The target is a DUF2283 domain-containing protein from a Chloroflexota bacterium.

Target sequence: MMVRYDREADAAYVYVSGPIPDGGVAYTEDVSVRGYYERGIDYDAEDRILGYEFLNVSRGVDLSDLPHRDELATLFAERGIRVLGGVEGA

Starting minibinder: MRKERLERLLAEFQRLRASNPSVEQIKAARERFFEVIAEEGLEPELDFDNDKFILRVLINYLKKALSQ

The structures and outcomes below are a structural model's predictions, plausible but untested by experiment.

## Round 1

Binder A38, in helix 2, has no steady target contact, while loop residue D49 rests against target Y15 and hydrogen-bonds to it through the backbone. Do A38→G and D49→P sacrifice binding strength?

No, predicted strength improves greatly, and this becomes the baseline. P49 nestles against target Y13, Y15 and I20, while G38 makes no contact. Proline may suit this nonpolar patch and stiffen the loop, though its contribution is not isolated.

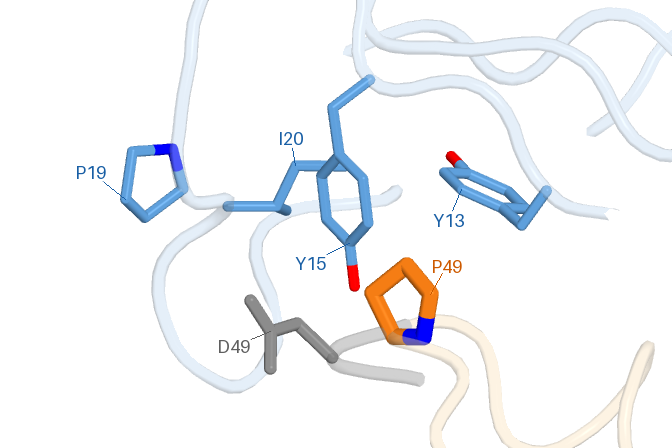
D49→P beside target Y13, Y15 and I20, with the old side chain gray, the new one orange and target residues blue. Only one of the repeated predictions is pictured each time, with dashes for its possible hydrogen bonds; the text goes by what most predictions agree on, which may be fewer bonds.

## Round 2

Binder F34 lies off the interface, and K64, in helix 3, forms a salt bridge with target D10. How do F34→Y and K64→R affect the thermodynamic favourability of binding?

It is predicted to go down. R64 keeps the bridge and hydrogen-bonds to target E8's backbone, but binder P44 loses target E8 and A9. Y34 touches no target residue, so any harm from it would be indirect.

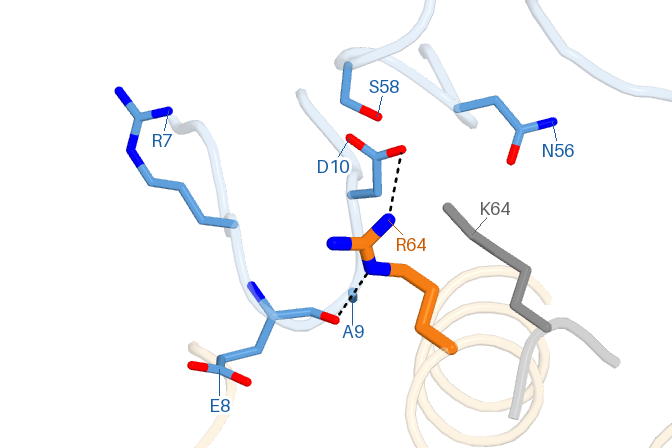
K64→R near target E8, A9 and D10.

## Round 3

In the binder's loop, E43 grazes target E8, while N50 touches target V25 and hydrogen-bonds to target T28, D42 and E53. Does the binder bind better with E43→N and N50→Y?

No, far worse in the model. N43 still grazes E8, but Y50 only brushes target D22. The ring is probably too bulky for asparagine's polar niche.

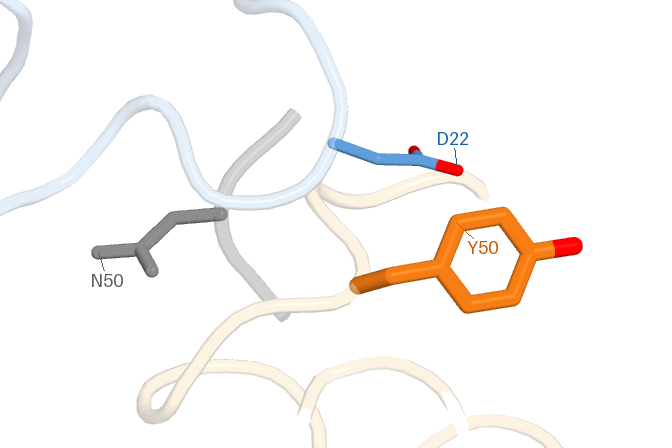
N50→Y near target D22, with the old binder laid onto the new pose.

## Round 4

Binder loop residue P44 leans on target E8 and A9, and F53, in helix 3, lies against target Y13, E53 and L55. Do P44→V and F53→K make the association less stable?

Yes, it is predicted to be far less stable, with no reliable placement of the binder. Losing the ring at 53 plausibly removes a hydrophobic anchor, though V44 may contribute.

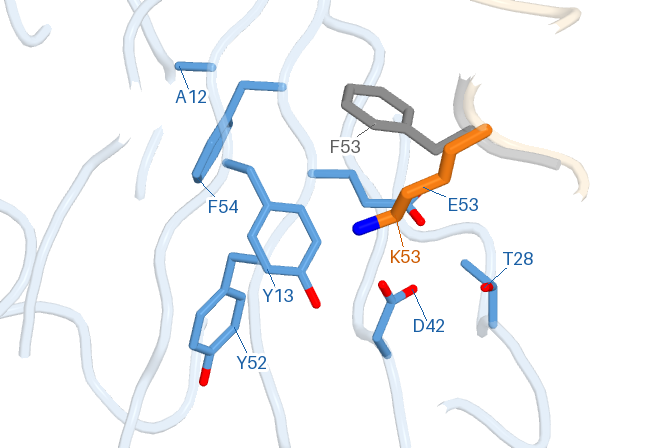
F53→K near target Y13, E53 and F54, with the variant laid onto the earlier pose.

## Round 5

Binder L42, in the loop, touches target E8, and V57, in helix 3, contacts target A11 and L55. Do L42→V and V57→M cost binding strength?

Yes, predicted strength falls. V42 keeps its contact, while M57 reaches target D6, A9 and A11 but leaves L55. Binder L46 loses its backbone hydrogen bond to target D6, so the longer methionine may be crowding the loop.

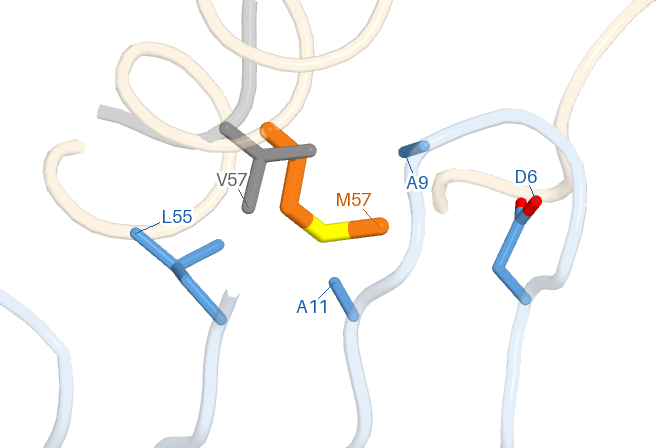
V57→M among target D6, A9, A11 and L55.

## Round 6

Binder E43 only skims target E8, and K64 pairs with target D10. What do E43→S and K64→R do to the favourability of binding?

Computed favourability drops sharply. S43 has no steady contact, and R64 again engages target D10 and the E8 backbone. Binder P44 loses target A9 and binder V57 loses target L55, but these small shifts hardly explain so large a decline.

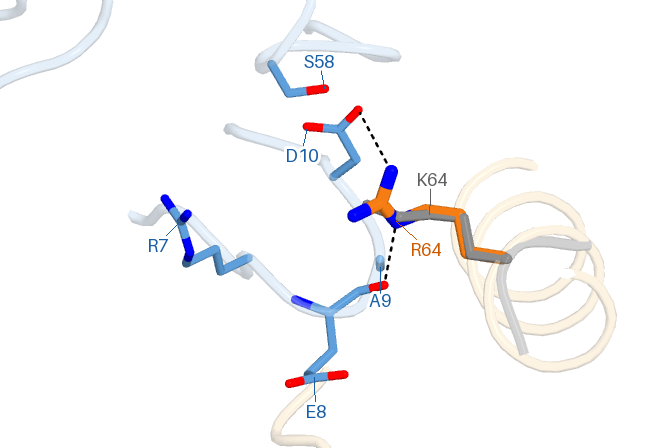
K64→R near target E8, A9 and D10, with the old binder laid onto the new pose.

## Round 7

The binder's loop sets F48 against target R4, D6, A11, A12 and Y13, while Y61, in helix 3, touches and hydrogen-bonds to target E8. Is the target bound better with F48→A and Y61→F?

No, predicted binding is worse. A48 reaches only Y13, and F61 contacts target E8 and A9 without the hydrogen bond. Stripping a broad ring from the target's strands is the likelier cost.

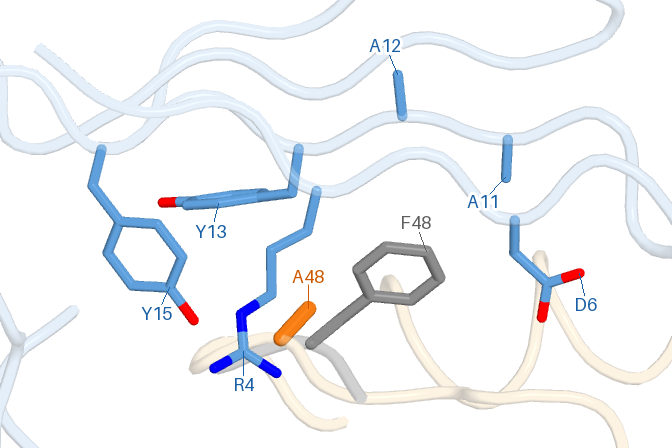
F48→A beside target R4, D6, A11, A12 and Y13.

## Round 8

Binder N50 hydrogen-bonds to target T28, D42 and E53, and F53 covers target Y13, E53 and L55. Do N50→S and F53→V destabilise the association?

Yes, severely: the model finds no convincing bound arrangement. Serine is probably too short for asparagine's network, and valine, though hydrophobic, too small to replace the ring.

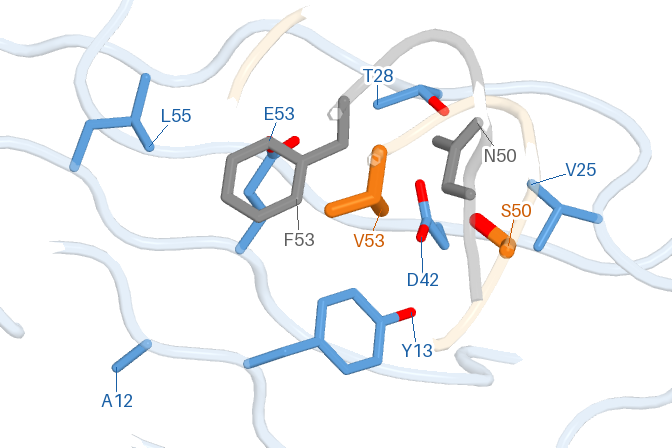
N50→S and F53→V near target Y13, T28, D42, E53 and L55.

## Round 9

In binder helix 3, L58 makes no lasting target contact, and K64 bridges to target D10. Do L58→M and K64→R sacrifice binding strength?

No, predicted strength improves, and both mutations join the baseline. M58 stays off the target, while R64 keeps the bridge, rests on D10 and hydrogen-bonds to target E8's backbone. Arginine's branched tip may help, but it also appears in two losing variants, so its partner mutation evidently matters.

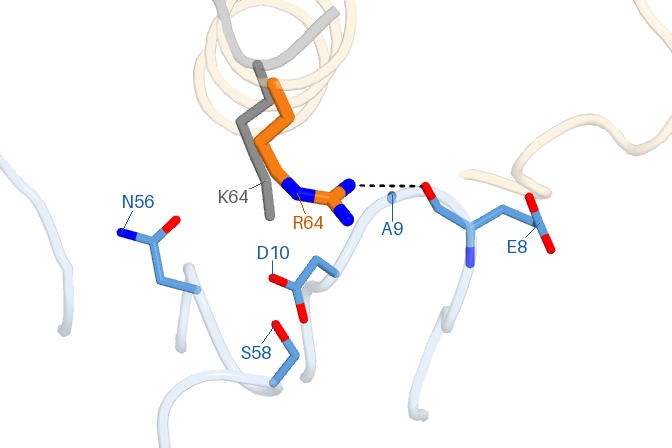
K64→R beside target E8, A9 and D10.

## Round 10

Neither binder S19, in helix 1, nor R30, in helix 2, steadily touches the target. How is the favourability of binding affected by S19→A and R30→E?

It goes down in the model. Both new residues stay off the interface, while binder R56 trades target Y37 for target E38 and L55. The contacts offer no clear explanation, though added negative charge may be unwelcome near this acidic target.

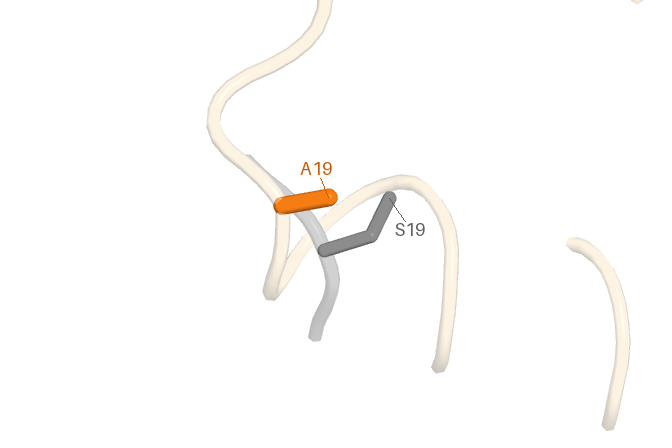
S19→A, with no target residue close enough to be drawn.

## Round 11

Binder loop residue N20 is off the interface, while N60, in helix 3, touches target L55 and hydrogen-bonds to target N56. Does the binder do better with N20→G and N60→Q?

No, it is expected to bind worse. Q60 keeps both partners and adds hydrogen bonds to the backbone of target A9 and D10. Contacts alone do not explain the loss; glycine may loosen the binder, or glutamine may fit awkwardly.

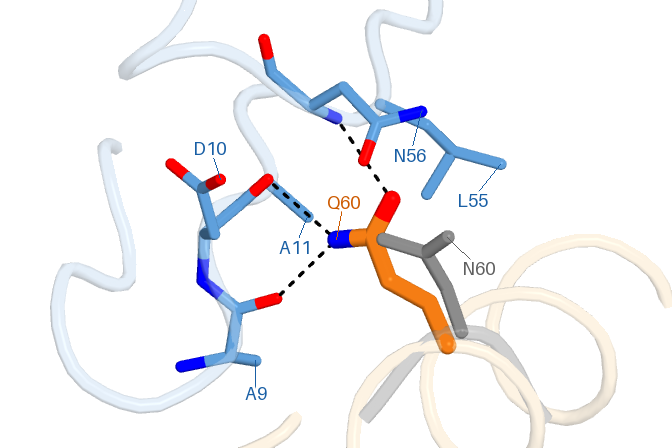
N60→Q among target A9, D10, L55 and N56.

## Round 12

Binder F34 has no steady target partner, and N60 meets target L55 and N56. Do F34→Y and N60→Q make the association less stable?

Yes, computed stability falls steeply. Q60 again bonds to the target backbone, yet binder P44 and L46 lose their hold on target E8, A9 and D6. The same losses accompany Y34 in round 2, hinting that it disturbs the loop indirectly.

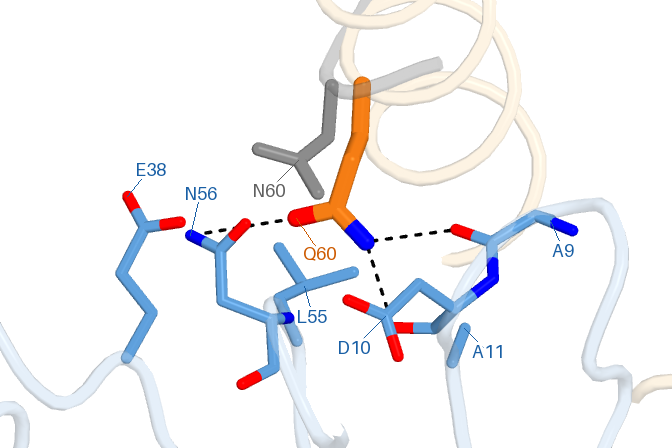
N60→Q near target A9, D10, L55 and N56.

## Round 13

Binder P49 sits against target Y13, Y15 and I20, and N50 bonds to target T28, D42 and E53. Is binding strength sacrificed by P49→K and N50→K?

Yes, heavily, by prediction. K49 just brushes Y15, and K50 finds no steady partner despite the nearby acids. Shape and hydrogen-bond geometry seem to matter more here than opposite charge.

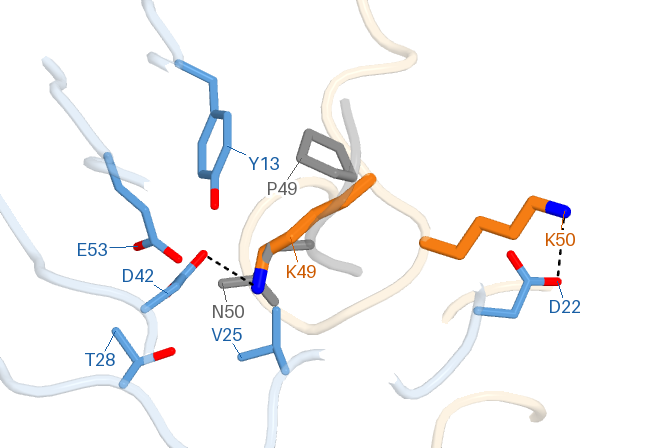
P49→K and N50→K near target Y13, T28, D42 and E53, with the old binder laid onto the new pose.

## Round 14

Binder F53 presses against target Y13, E53, F54 and L55, and Y61 against target E8. How does favourability respond to F53→A and Y61→K?

Predicted favourability plunges, and the binder cannot be placed with confidence. Two rings go at once, but the earlier results at 53 suggest that the gap left by alanine is the main problem.

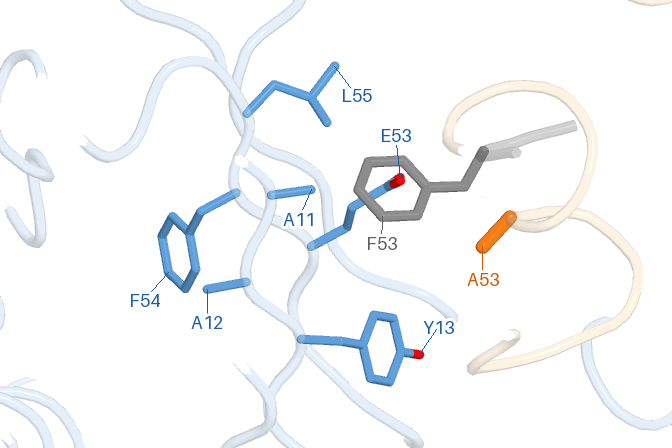
F53→A beside target Y13, E53, F54 and L55.

## Round 15

Binder N50 hydrogen-bonds to target T28, D42 and E53, while Y61 rests on target E8. Is binding better with N50→E and Y61→W?

No, it is modelled as worse. E50 touches target V25 but loses the hydrogen bonds and probably repels target E53, now close by. W61 makes only glancing contact with target E8 and A9.

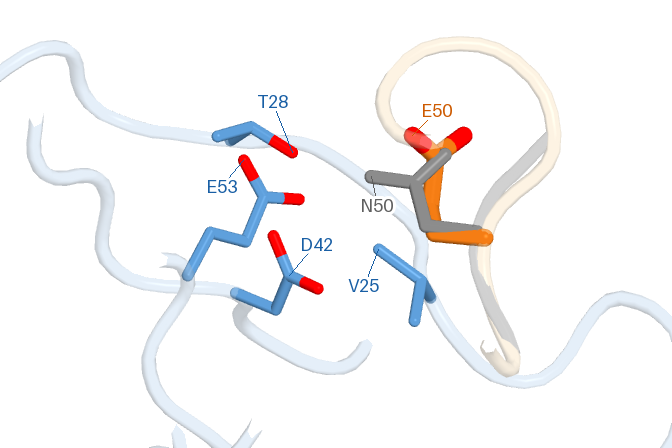
N50→E among target V25, T28, D42 and E53.

## Round 16

Binder F53 and V57 both lean on target L55, with F53 also covering target Y13, E53 and F54, and V57 touching target A11. Do F53→R and V57→R destabilise the complex?

Yes, predicted stability collapses, leaving no trustworthy binding position. Two long, charged side chains are likely a poor match for this largely nonpolar patch.

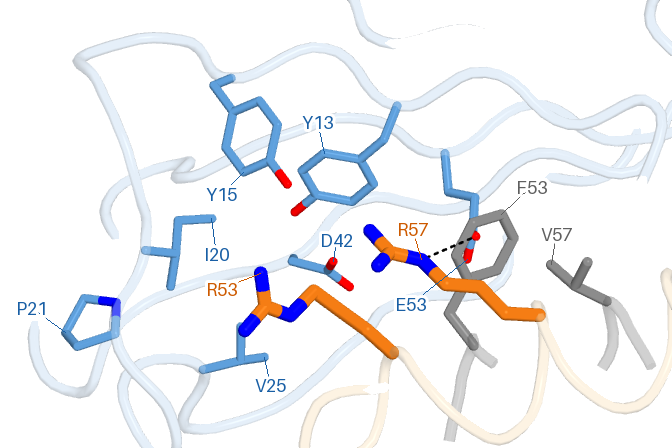
F53→R and V57→R, with target Y13, Y15, D42 and E53 among the residues drawn.

## Round 17

Binder E43 grazes target E8, while R64 bonds to that residue's backbone and forms a salt bridge with target D10. Do E43→N and R64→V give up binding strength?

Yes, expected strength declines. N43 makes the same faint contact, but V64 has no steady partner, probably because it lacks both reach and charge.

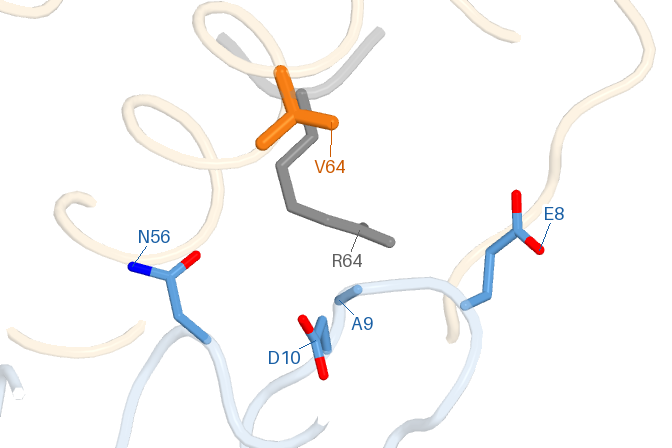
R64→V near target E8, A9 and D10.

## Round 18

Binder P49 contacts target Y13, Y15 and I20, and N60 meets target L55 and N56. How do P49→M and N60→S affect the favourability of binding?

It is predicted to fall a long way. M49 keeps only Y15, adding a backbone hydrogen bond to it, and S60 loses the bond to N56. Binder N50 also lets go of target T28 and E53, suggesting that proline helps position its neighbour.

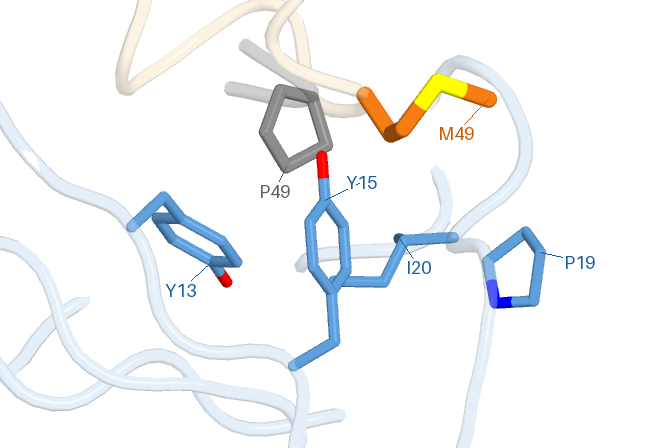
P49→M beside target Y13, Y15 and I20.

## The resulting design

The best design is the round 9 baseline, carrying A38→G, D49→P, L58→M and K64→R. It is predicted to bind far better than the start, with a confidently modelled interface.

Final sequence: MRKERLERLLAEFQRLRASNPSVEQIKAARERFFEVIGEEGLEPELDFPNDKFILRVMINYLKRALSQ

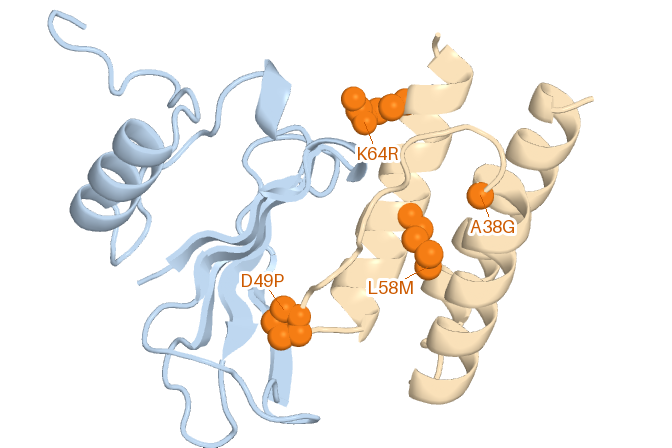
The final complex, with the target pale blue, the binder pale orange and side chains that differ from the start as orange spheres.

## What this target wants

Mutations come in pairs, so each preference is an inference. The predictions favor aromatic rings at binder 48 and 53, spread over the target's strands around Y13; every variant replacing F53 loses a reliable pose. Between them, they favor proline at 49 against target Y13, Y15 and I20, and asparagine at 50 for hydrogen bonds to target T28, D42 and E53.

Along binder helix 3, they favor compact valine at 57, asparagine at 60, tyrosine at 61 and a long, positive side chain at 64 facing target D10. The binder's loop does best with P44 against target E8 and A9, and backbone bonds to target D6 intact.

The predictions argue against shrinking either phenylalanine, putting charge at binder 49, 50, 53 or 57, and adding bulk at 50. Extra hydrogen bonds do not guarantee a gain, and positions with little or no target contact, such as binder 34 and 43, should not be assumed free to change.